Side-chain replacements in a minibinder against a fungal protein

The target was a nucleoside 2-deoxyribosyltransferase-like protein from Xylariales.

Target sequence: MSISTSLAERGISTSRCQTIRAPSREPSRGVKTVFLAGTTMSTDDGDWRERLGELLADQPLTLYNPLRPDWDSTWREDISFEPYREQVEWELDRQETADMVVVYFHPASKAPISLLEFGLCARTGKATVVCPEGYWKRGNVQIVCRRYGIEMVNDVHALEEIIVRKLLGGVGPSS

Starting binder: NSFRERLRNMSDRELQDILEFMEDMMEDMREAAEEDGDDEDFDYEYARLQVIYDIFKEEKDRQEEQ

Nothing was measured in a laboratory, and every structure and outcome described here was computed.

According to the prediction, M22L+L49K+E58D made the binder far worse at holding the target. M22 in binder helix 2 had packed against target L116, while in helix 3 L49 had met target I113 and E58 had paired with target R85. No reliable bound structure emerged. Placing lysine's charge against isoleucine was a plausible cause, though not an isolated one.

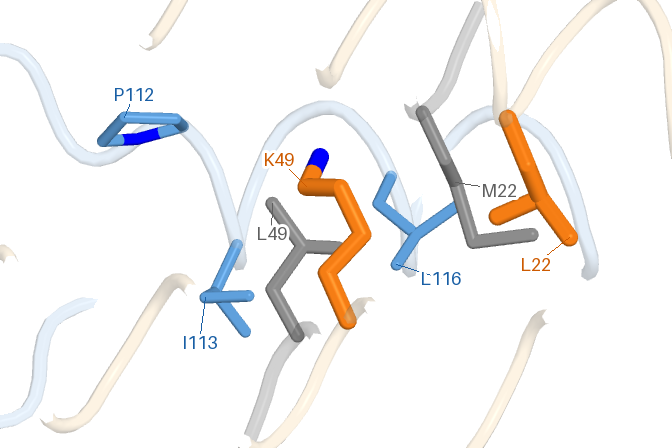
L49K and M22L near target P112, I113 and L116, with old side chains gray, new ones orange and target residues blue. These views use one predicted model apiece and draw its polar contacts as dashes; only those that persist from model to model count as bonds in the text.

Y44L+F56L was predicted to bind far more weakly than the incumbent, still the starting design. Both replacements removed aromatic rings from helix 3, where Y44 had rested against target W71 and Y84, and F56 against target L120. The binder could not be placed with confidence, perhaps because leucine covered these surfaces less fully.

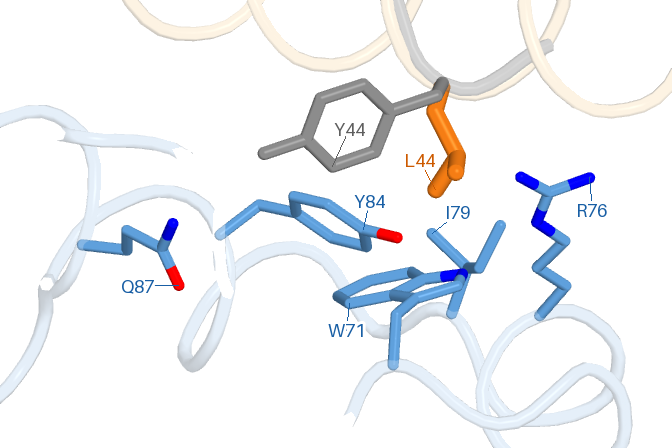
Y44L near target W71, R76 and Y84.

The binder was next changed by R6E+D43Q, and severe impairment of binding was predicted. R6 in helix 1 had formed a salt bridge with target E96 and a hydrogen bond to the target's L120 backbone. D43 in helix 3 had paired with target R76. Reversing one charge and neutralizing the other probably undid both pairings, although the complex was too uncertain to inspect.

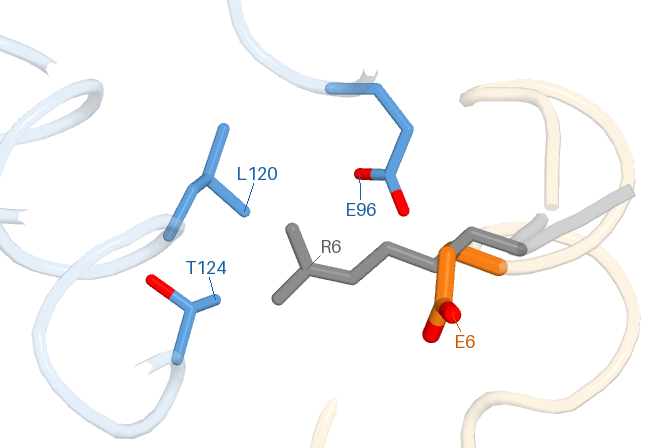
R6E near target E96 and L120.

After R6H+D41S, the modelled interface was less stable. Histidine hydrogen-bonded to target E96 but kept neither arginine's salt bridge nor its backbone bond, as suits a shorter, mostly neutral side chain. In helix 3, D41 had packed against target M41, whereas serine only grazed target R76.

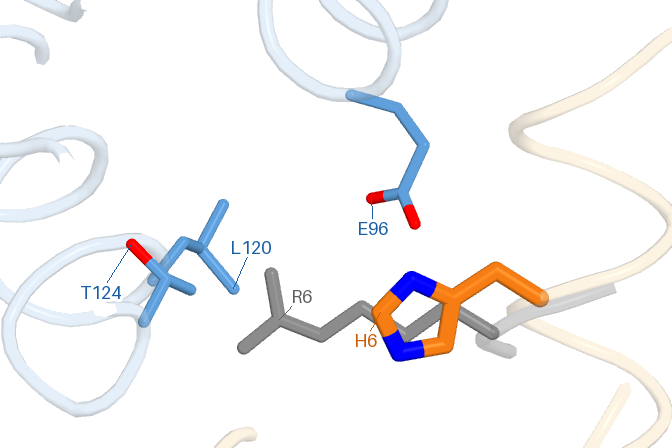
R6H near target E96 and L120.

Given I18F+F56L, expected binding was greatly diminished, with no dependable bound arrangement. I18 in helix 2 had only brushed target L116 and L120. Crowding by its bulkier successor was possible, but suspicion also fell on F56L, shared with an earlier poor variant.

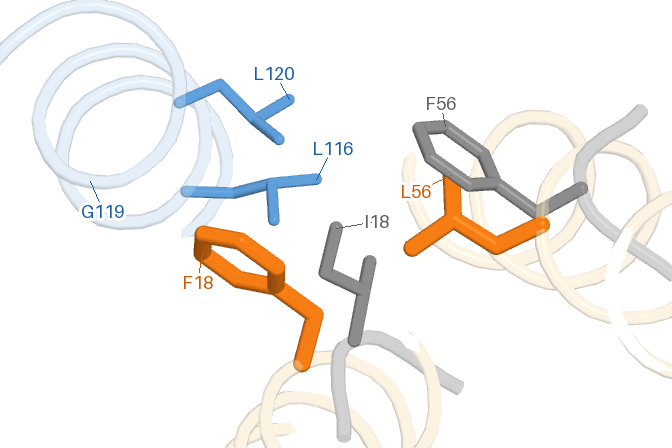
I18F and F56L near target L116 and L120.

By prediction, M25L+R48K gave the binder a better hold on the target. Leucine in helix 2 preserved methionine's packing on target P112. Lysine in helix 3 retained arginine's salt bridge with target E91 and its packing on V88 and I113, and also reached target Y84. Its slimmer tip may have fitted better, though the replacements were not tested separately. This variant became the incumbent.

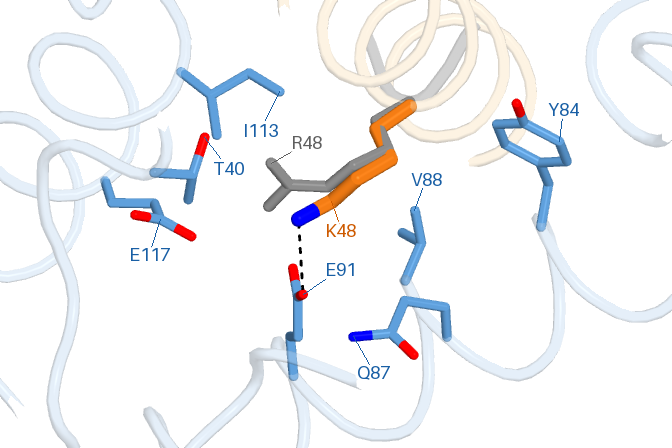
R48K near target Y84, V88, E91 and I113.

The A47I+I55M variant was predicted to bind better than that incumbent. Both positions lay in helix 3. Alanine had touched target Y84, and isoleucine extended the contact to target R76 and F81, suggesting there had been room for more hydrocarbon. Position 55 moved from target R85 to the nonpolar L92. Although binder E58 lost its salt bridge with target R85, both replacements were carried forward.

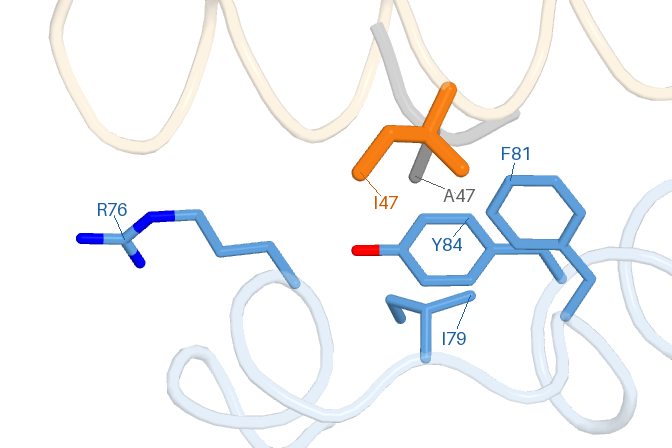
A47I near target R76, F81 and Y84.

With F3Y+E40D, the computed result was impaired binding. Tyrosine in helix 1 kept phenylalanine's packing on target L92 and the backbone hydrogen bond to target D93, and added contact with target E96. Position 40 in helix 3 merely skimmed target S73 before and after. These contacts did not explain the decline.

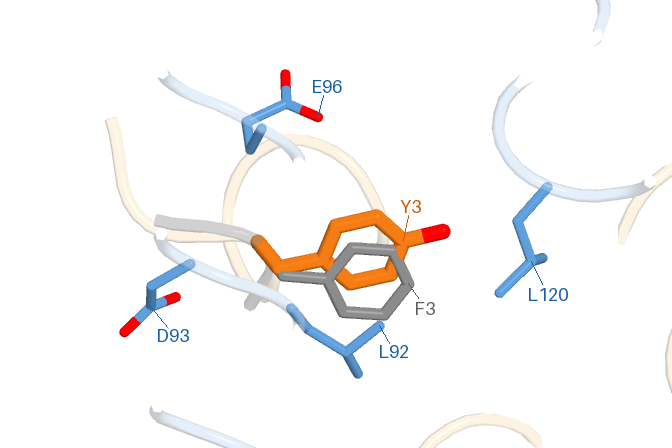
F3Y near target L92, D93 and E96.

Following S2P+F3M+E45N, the modelled interface was about as stable as before. Near the start of helix 1, proline packed on target D93 and T97 where serine had made only glancing contact, and methionine maintained the contact with target L92. In helix 3, asparagine still met target I113 but lost glutamate's hydrogen bond to its backbone and the packing on target P112. Gains and losses may have cancelled, and the incumbent stayed.

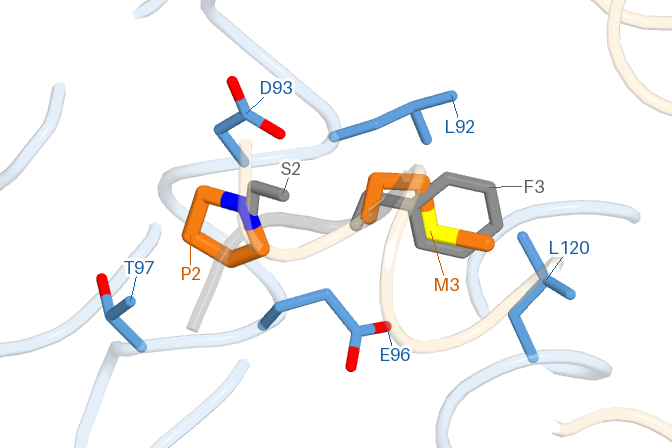
F3M and S2P near target L92, D93 and T97.

For F21M+L25Y+D41A, expected binding fell sharply. F21 in helix 2 had covered target L115 and L116, but methionine reached only L116. Tyrosine at 25 met target L115 instead of P112, and alanine at 41 had no lasting partner in place of target M41. Poorer coverage of the nonpolar surface may have contributed.

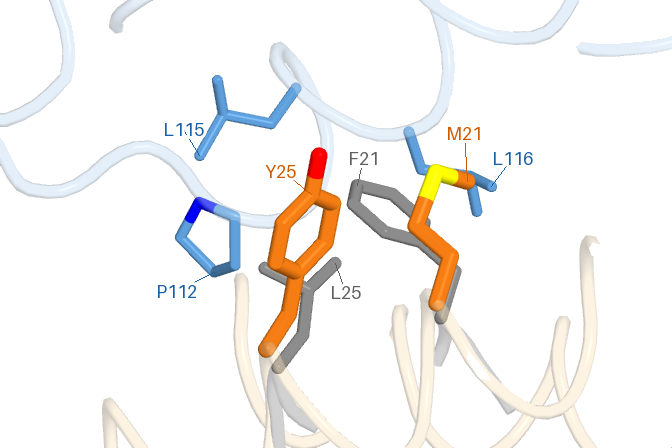
L25Y and F21M near target P112, L115 and L116.

E40D+E45D left the binder with a weaker predicted grip. Both acids kept their charge but became shorter. D40 lost the faint contact with target S73, and D45 gave up target P112 and the hydrogen bond to the target's I113 backbone. Asparagine at 45 had lost the same contacts in a neutral variant, so reach at that position was an incomplete explanation.

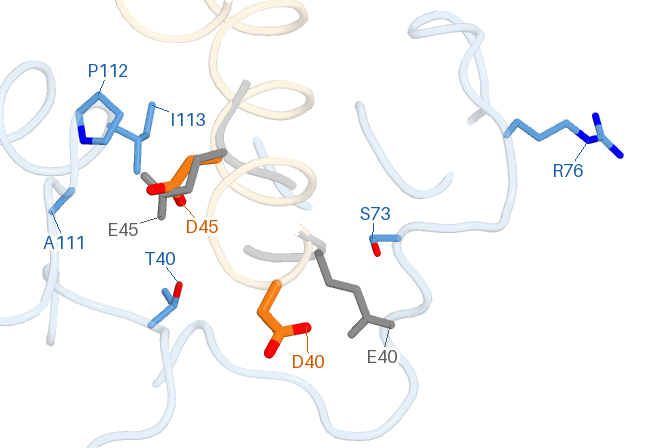
E45D and E40D near target S73, P112 and I113.

The R6M+E40N+F56L variant was predicted to bind much less well than the incumbent and gave no trustworthy complex. Methionine could supply neither arginine's charge for target E96 nor its hydrogen bond to the target's L120 backbone. Binder E40 and F56 had only light contacts, with target S73 and L120 respectively, but the recurring F56L could not be excluded as a cause.

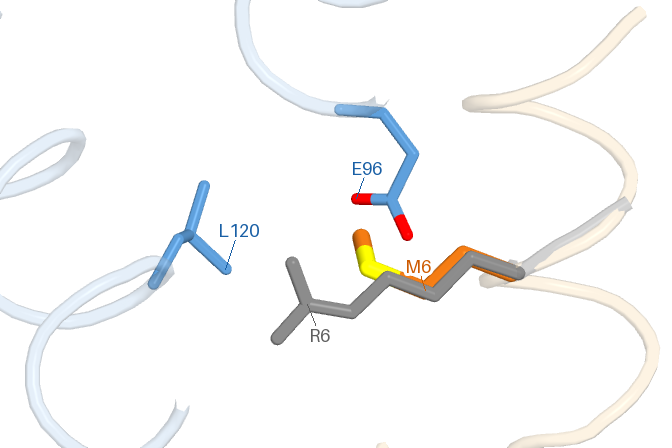
R6M near target E96 and L120.

The change F21M+D43E had essentially no net effect on predicted binding and was not retained. Methionine again kept target L116 and lost L115, while glutamate preserved aspartate's salt bridge with target R76. This suggested that the earlier large decline involving F21M owed more to L25Y, D41A or the combination.

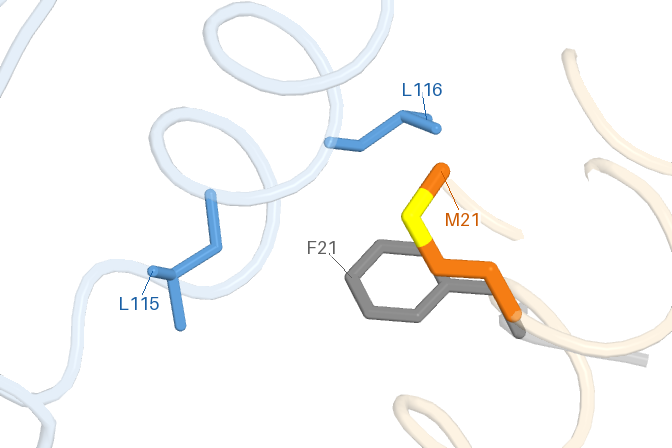
F21M near target L115 and L116.

After F3W+E45D+V51I, the computed interface was far less stable. Tryptophan spread across target L92, D93 and E96, while D45 again lost target P112. In helix 3, isoleucine at 51 kept target V88 but exchanged R85 for I79 and Y84. Binder D43 lost its salt bridge with target R76 and approached the like-charged target E77, suggesting that added bulk had displaced the helix.

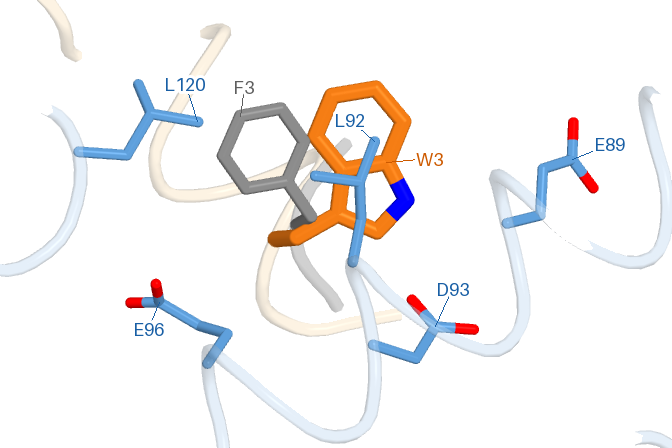
F3W near target L92, D93 and E96.

Given S2P+R4Y+D41E, expected binding improved. Proline packed on target D93, E96 and T97. Tyrosine in helix 1 traded arginine's salt bridge with target E89 for packing on it and hydrogen bonds to both E89 and R85, plausibly also relieving repulsion from target R85. Glutamate at 41 left target M41 and hydrogen-bonded to target T40, and binder E40 gained a salt bridge with target R76. The replacements were carried forward together, their individual contributions unresolved.

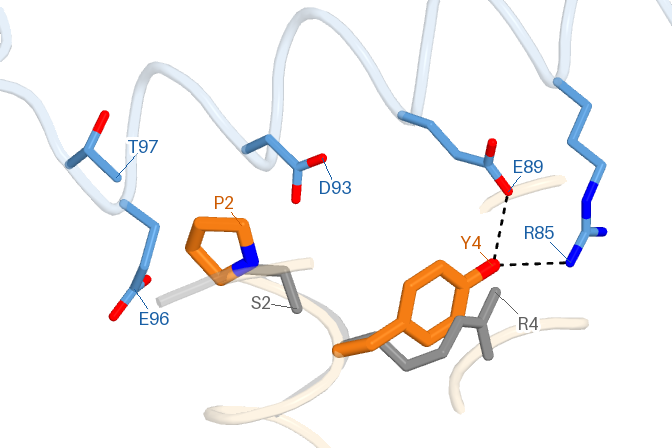
S2P and R4Y near target R85, E89, D93, E96 and T97.

According to the prediction, R6L+Y44I weakened the binder's hold. Leucine packed on target E96 without arginine's salt bridge or backbone hydrogen bond. Isoleucine kept tyrosine's contact with target W71 and added Y84, while binder E40 lost its pairing with target R76. The missing polar interactions probably outweighed the extra packing.

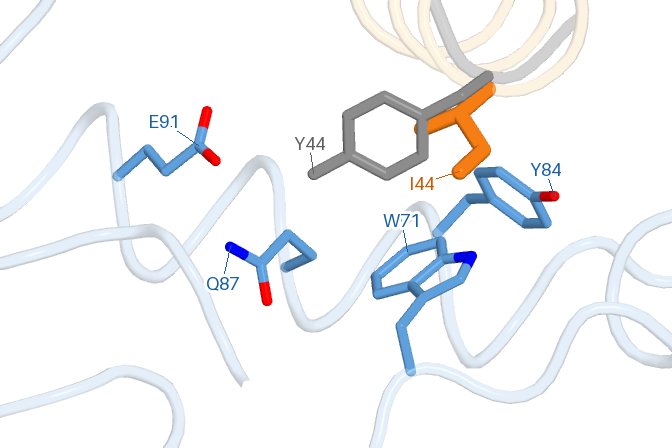
Y44I near target W71 and Y84.

E40Q+E45K was predicted to bind far worse than the incumbent. Glutamine touched target R76 but could not form glutamate's salt bridge, and lysine kept target I113 while losing P112. Position 45 faced the start of a target helix, where exposed backbone NH groups generally favor an acid or neutral acceptor over a positive charge. Either replacement could have been costly.

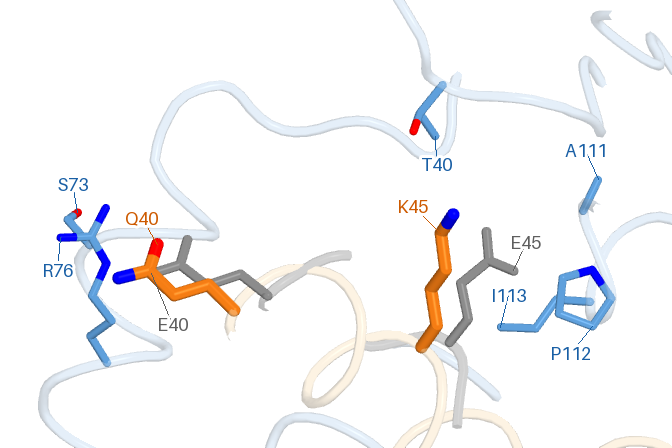
E45K and E40Q near target R76, P112 and I113.

The best design overall carried S2P+R4Y+M25L+D41E+A47I+R48K+I55M. Its interface was modelled with confidence, and its predicted binding was far better than that of the start.

Final binder: NPFYERLRNMSDRELQDILEFMEDLMEDMREAAEEDGDDEEFDYEYIKLQVIYDMFKEEKDRQEEQ

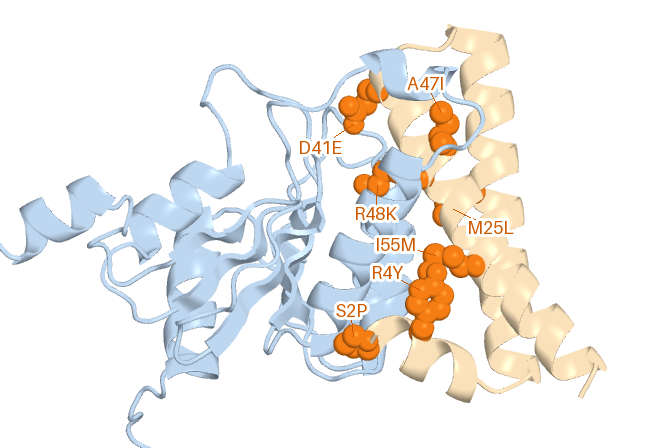
The whole final complex, with the target pale blue, the binder pale orange and side chains that differ from the start as orange spheres.

The predictions favored broad nonpolar coverage of this target. Binder I18, F21, M22, M29, L49 and I52 covered the surface from target P112 to L120. Binder Y44 and I47 met the target's aromatic W71, F81 and Y84, while binder V51 lay on target V88, and F3 and M55 on target L92. Around this packing, the favored polar partners were arginine at 6 for target E96, lysine at 48 for target E91, acids at 40 and 43 for target R76, tyrosine at 4 for target R85 and E89, and glutamate at 41 for target T40. Proline suited position 2.

The predictions disfavored variants that replaced binder R6 or Y44, carried F56L, shortened or neutralized E40, or put aspartate or lysine at 45 or lysine at 49. Variants with larger rings at 3, new rings at 18 or 25, or extra bulk at 51 also fared poorly. Because every variant combined replacements, these preferences apply most securely to the combinations tried.